Client: My target is the archaeal transcription elongation factor NusA: MKSPICDICLKSGILCPGCQEKVIKGEISELEVEISLKLYNLLQKYKMPQELTFHKAIETDDTVVLVVGENQIGTIVGKGGKVVKSLQKDLEKKIRVIENTDDIKKIAQDLIHPARIAGINILYLPGGGTKKKLRIPVEDEKKLPIDTSIVEDIILRMAGESVDVVIE

The starting design is a 64-residue minibinder: SRPRTAEEEEDLEILAEMSPDNRRWLKRYLIAYYRRYYGDSPNMARDLMLDVFDELEAADEAAQ

Where do they meet?

Consultant: The site is rich in lysine. The binder's first helix brings acidic side chains to target K45, K82 and K85. Its second helix lies across target V77, a glycine-rich loop at G78 to G81 and a strand at K94 to V97, reaching H113 and P114. All structures and outcomes here are computed predictions, with no binding measurements behind them. Each variant is compared with the template, meaning the best design so far.

Client: What happens to the binder with E17K, L26M and Y33E?

Consultant: That variant scores below the template. E17 rests against target K89, so lysine there puts two positive charges together. M26 keeps leucine's contacts with target V84, K85 and Q88, while E33 still touches target V77 but loses G78. Repulsion and the missing aromatic ring are both plausible causes.

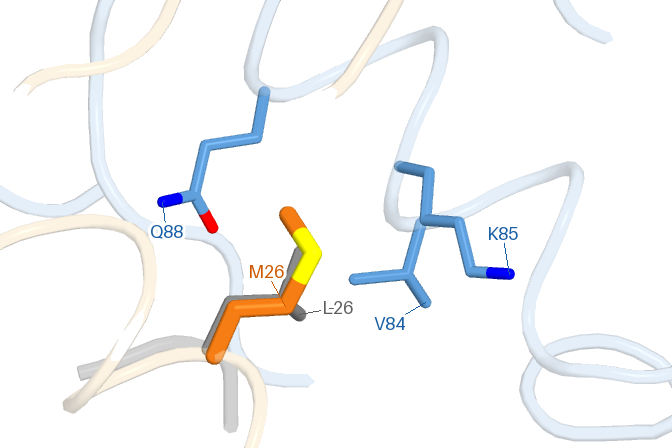
L26M beside target V84, K85 and Q88, with the old side chain gray, the new one orange and target residues blue. In every panel, a dashed line is a polar contact in that particular model; some don't hold up in repeat predictions, and the text doesn't count them.

Client: What about L26P alone?

Consultant: It is predicted to bind far worse. L26 lies against target V84, K85 and Q88, and with proline the binder has no reliable placement. Proline lacks the backbone NH needed for helical hydrogen bonding, so it probably distorts the second helix.

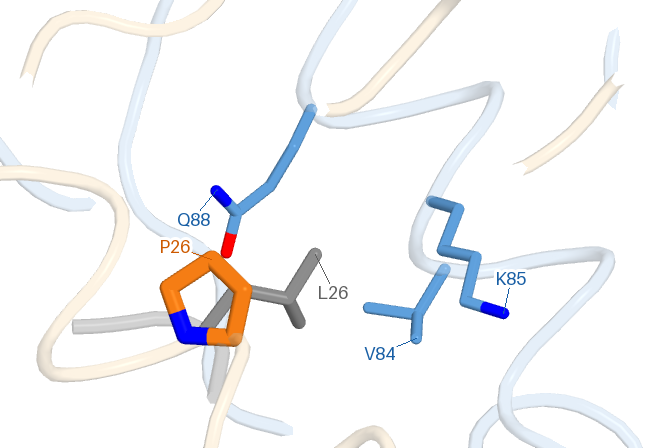
L26P laid onto the earlier design's pose, with target V84, K85 and Q88.

Client: And L30K, one turn along?

Consultant: This scores far below the template. L30 sits against target G81, and the lysine variant finds no convincing fit. A positive charge is probably hard to accommodate so near target K79 and K85.

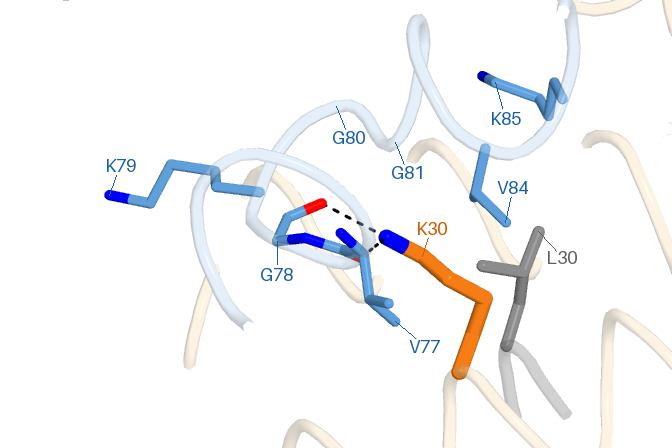
L30K with target V77, the G78 to G81 loop, V84 and K85.

Client: How do E10K, D11Y and L30E fare together?

Consultant: Predicted binding is far worse, and the arrangement of the complex becomes uncertain. The edits remove the acids that pair with target K45 and K85, and put a charge beside target G81. Both charged replacements of L30 appear in poor variants, suggesting a need for nonpolar packing, though here the other edits could be responsible.

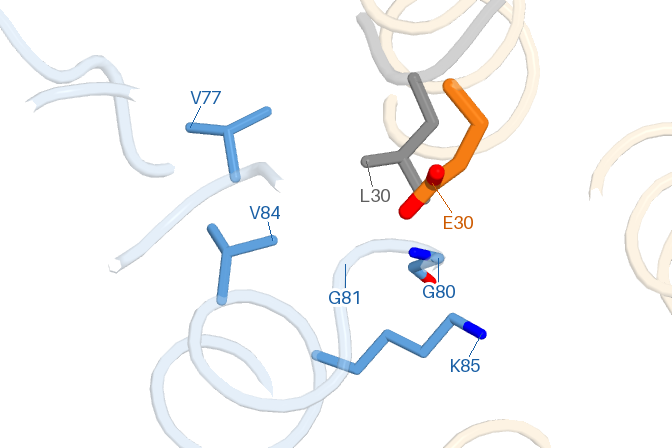
L30E laid onto the earlier design's pose, near target G81, V84 and K85.

Client: What does W25M do?

Consultant: It scores below the template. W25, on the second helix, covers target K94, I95, R96 and P145. With methionine there is no dependable pose to inspect, but a flexible chain may be a poor substitute for a flat ring against that strand.

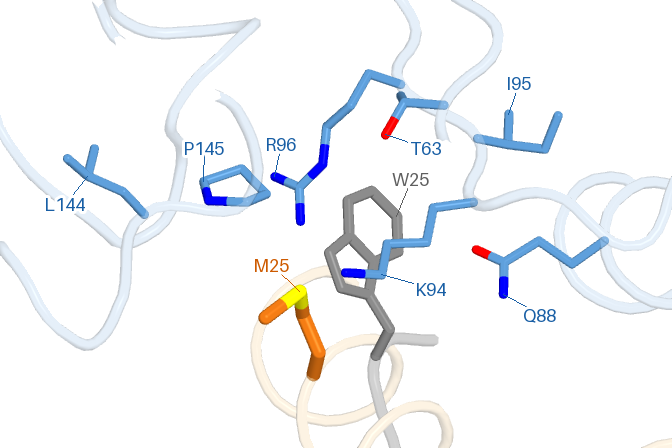
W25M with target K94, I95, R96 and P145.

Client: Suppose E7Y, W25F and Y29D are combined?

Consultant: The variant is expected to bind far worse. In the template, E7 pairs with target K82, W25 covers the strand, and Y29 touches target V77 and R96 while hydrogen bonding to the V97 backbone. With three contact points altered and no trustworthy placement, no single edit can take the blame.

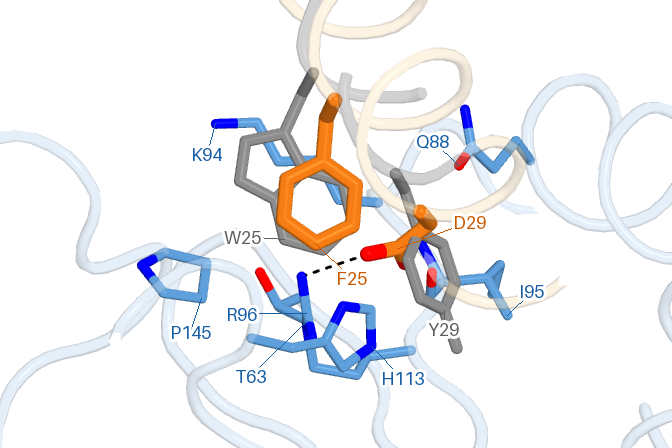
W25F and Y29D with target K94, I95, R96 and H113.

Client: How about E7D, E8Q and A45D?

Consultant: This variant scores above the template and replaces it, so all three edits carry forward. The shorter D7 keeps the salt bridge to target K82, though it no longer packs against that lysine. Binder positions 8 and 45, in the first and third helices, make no lasting target contact before or after. The contacts don't explain the gain.

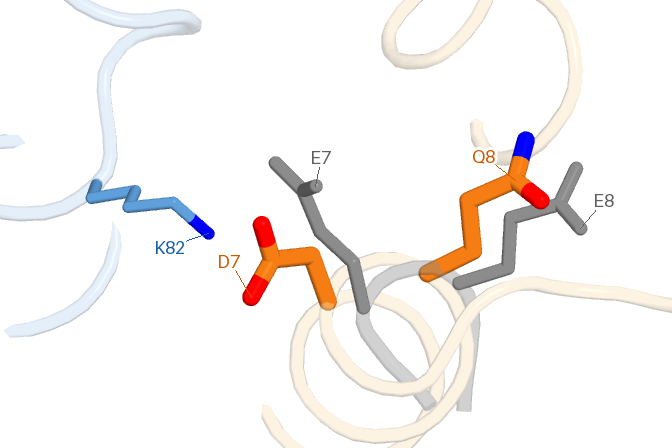
E7D and E8Q with target K82.

Client: What follows from F53E, in the fourth helix?

Consultant: It is predicted to bind worse. Either side chain only grazes target K85, so the new acid gains no salt bridge. Elsewhere some polar contacts form, but Y33 and M49 lose their packing against target G78 and G80, respectively. Phenylalanine may help support the binder's own fold.

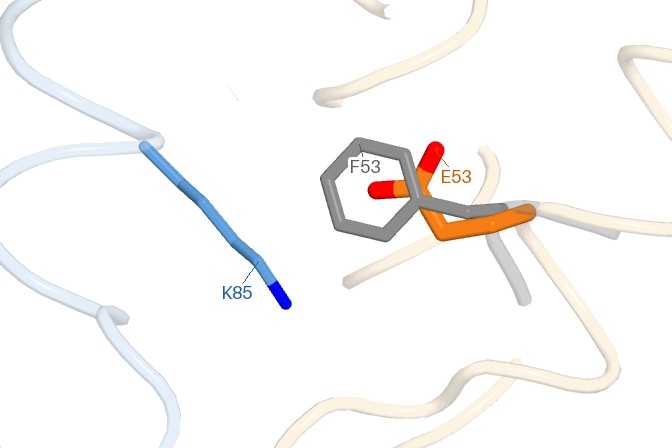
F53E with target K85.

Client: And E10I with Y33E and Y34Q?

Consultant: Together they score far below the template. E10 pairs with target K45 and hydrogen bonds to Y46, which isoleucine's side chain cannot do. Y33 covers target I73, G74, V77 and G78, and Y34 bonds to the target's G80 backbone. The variant cannot be placed reliably, perhaps because two separate patches are disturbed at once.

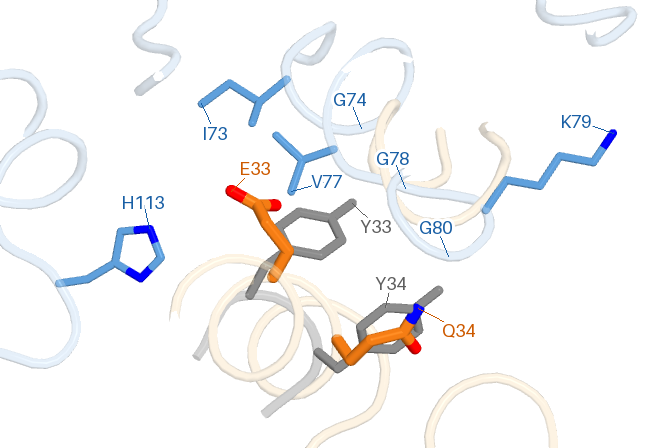
Y33E and Y34Q laid onto the earlier design's pose, with target I73, G74, V77, G78 and G80.

Client: What about D7F, R36V and Y37R?

Consultant: Modelled binding is worse. F7 still contacts target K82 but cannot form a salt bridge. V36 gives up arginine's pairing with target D110 and only brushes H113. Binder position 37 goes from marginal contact to nothing persistent. The two lost charge pairs are a likely cost.

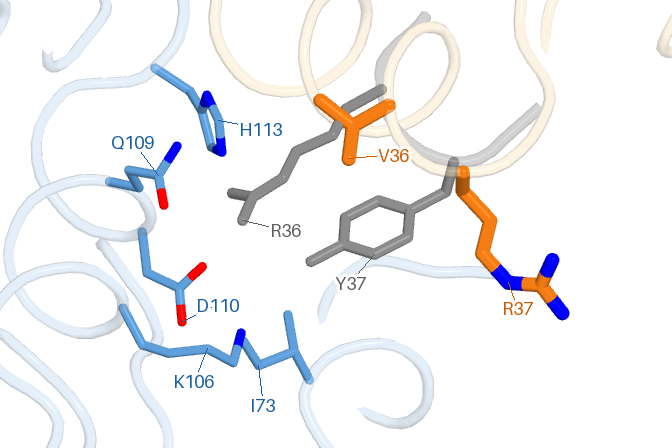
R36V and Y37R with target I73, K106, D110 and H113.

Client: How does M49S compare?

Consultant: It is predicted to bind better, and S49 joins the template. This loop residue stops resting on target G80 and only skims K85. Meanwhile D7 gains a backbone hydrogen bond and D11 a salt bridge, both to target K82, while L15, L30 and Y34 each lose a contact. The smaller side chain may let the binder settle differently, though these mixed changes leave the reason uncertain.

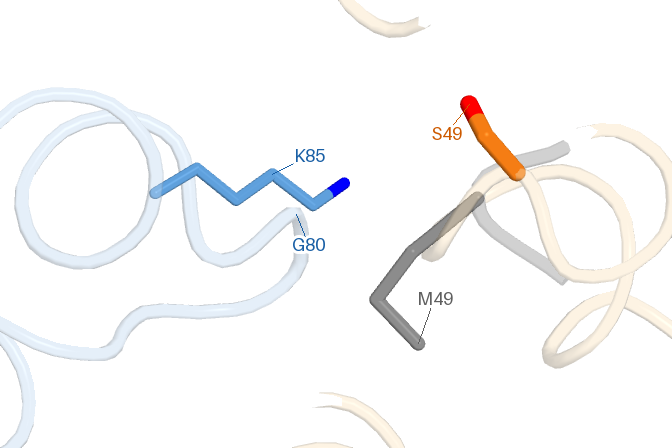
M49S with target G80 and K85.

Client: What is the effect of W25Y?

Consultant: The variant scores above the template and takes its place. Tyrosine gives up tryptophan's contacts with target P145 but stays against K94 and I95, adding hydrogen bonds to the target's I95 backbone and R96. Given the methionine result, this strand seems to suit a ring with a well-placed polar group.

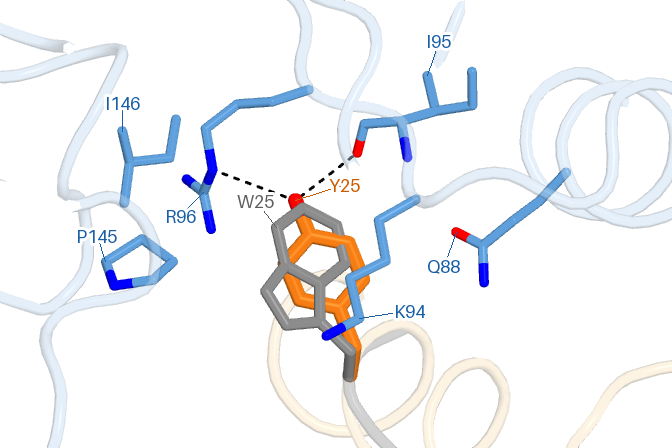
W25Y with target K94, I95, R96 and P145.

Client: And Y25T, A32I and L48P?

Consultant: That combination is predicted to bind far worse. T25 reaches only target K94, losing tyrosine's hydrogen bonds. I32 touches target H113 and P114 but lacks alanine's backbone hydrogen bond to H113. P48 loses leucine's contacts with target G80 and K85, and may disrupt the third helix. Any of these could contribute.

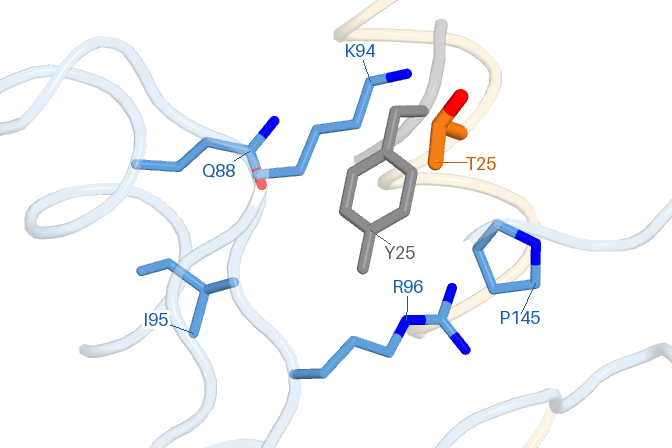
Y25T with target K94, I95 and R96.

Client: Where do E10Q, R36K and Y38D leave the design?

Consultant: It scores below the template. Neutral Q10 loses the salt bridges to target K45 and K82 and the hydrogen bond to Y46. K36 stays near the positive target K106 but no longer pairs with D110, and D38 loses tyrosine's packing against target K79. Even conservative replacements can break charge pairs, although their separate costs are unknown here.

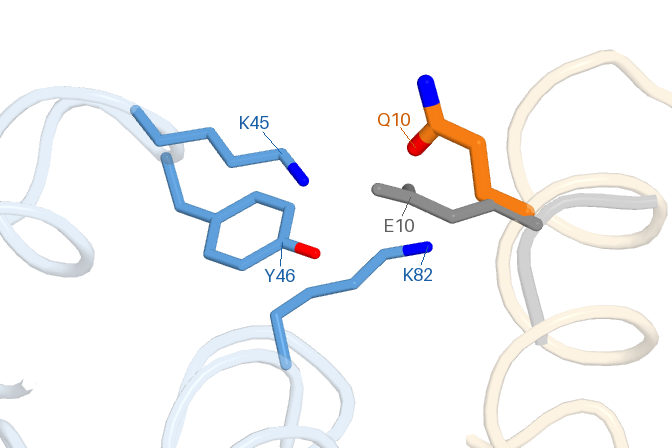
E10Q with target K45, Y46 and K82.

Client: What comes of I14S, A32D and F53R?

Consultant: Predicted binding is far worse. I14 and F53 both lie against target K85, and neither replacement does, though S14 still touches target K89. D32 loses the backbone hydrogen bond to target H113, and D7 and E10 also shed contacts. Lysine has a long hydrocarbon stem, so removing nonpolar neighbors from target K85 may be part of the cost.

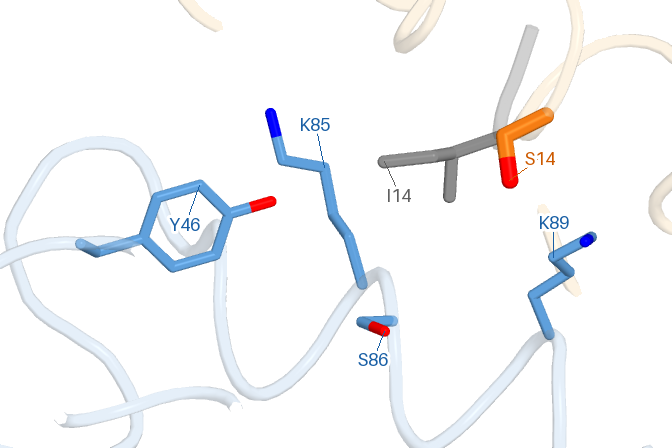
I14S with target Y46, K85, S86 and K89.

Client: What about S1G?

Consultant: It scores about level with the template, which keeps S1. Neither serine nor glycine makes sustained contact with the target from this end of the binder.

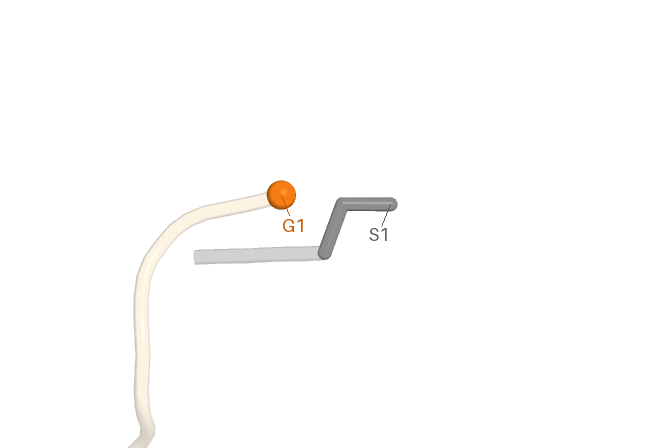
S1G, with no target residue close enough to be drawn.

Client: How do A32I, Y38E and D47E do?

Consultant: They score far below the template. I32 again loses the backbone hydrogen bond to target H113. Y38 and D47 both touch target K79, whereas neither glutamate stays in contact despite its complementary charge. Every variant enlarging A32 fares badly, hinting at limited room, but each includes other edits.

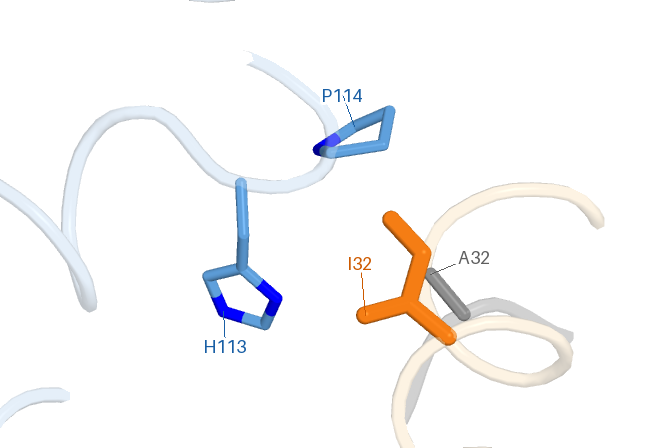
A32I with target H113 and P114.

Client: And Y29F?

Consultant: Predicted binding is about the same, so the template keeps Y29. Phenylalanine loses the hydrogen bond to the target's V97 backbone, retains V77 and R96, and adds V84. Nearby, binder Y33 changes hydrogen-bond partners. Either the ring matters more than its hydroxyl, or the new contacts compensate.

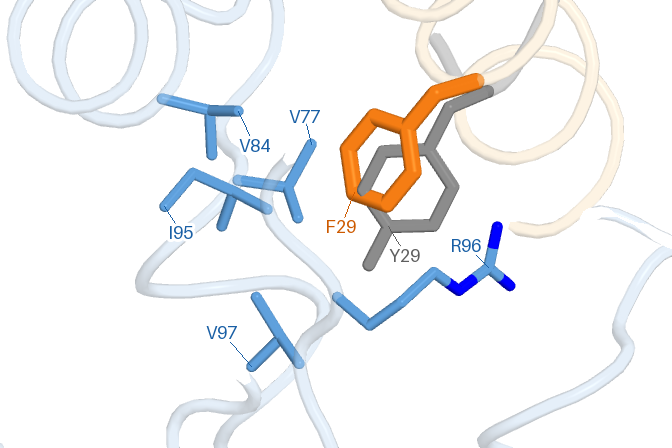
Y29F with target V77, V84, R96 and V97.

Client: Which design comes out best overall?

Consultant: The one carrying E7D, E8Q, W25Y, A45D and M49S. It scores far above the starting design, and its interface is predicted with confidence.

Its sequence is: SRPRTADQEEDLEILAEMSPDNRRYLKRYLIAYYRRYYGDSPNMDRDLSLDVFDELEAADEAAQ

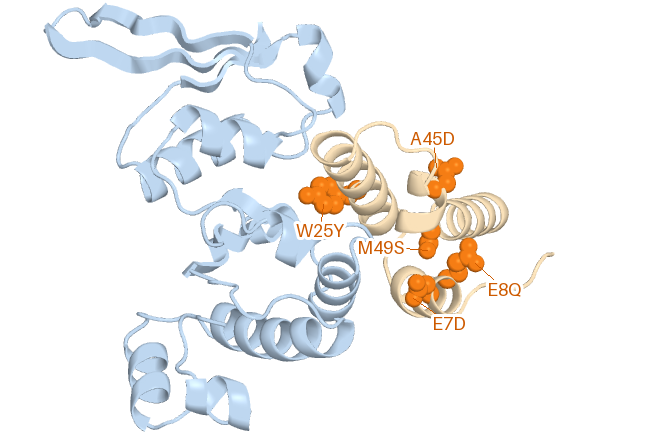
The whole final complex, with the target pale blue, the binder pale orange and side chains that differ from the start as orange spheres.

Client: So what does this target want from a binder?

Consultant: The predictions favor meeting its lysines with both charge and packing. Acids at binder positions 7, 10 and 11 pair with the target's K45, K82 and K85 patch. Nonpolar I14, M18, L26, L30 and F53 on the binder surround target K85, while binder Y34, Y38 and D47 rest against target K79.

Along the second helix, they favor tyrosine at 25 for packing and hydrogen bonding to the target strand, and an aromatic ring at 29, with or without a hydroxyl. Serine is preferred to methionine at loop position 49. Keeping Y33, a small A32 and the R36 pairing with target D110 also looks favorable, though that evidence, like the evidence for the acids, comes from combined edits.

They disfavor proline within the second helix, charge at binder positions 30 and 53, and loss of the ring at 25. Above all, they give no support to trading hydrophobic or aromatic contacts for acids simply because the site is positively charged.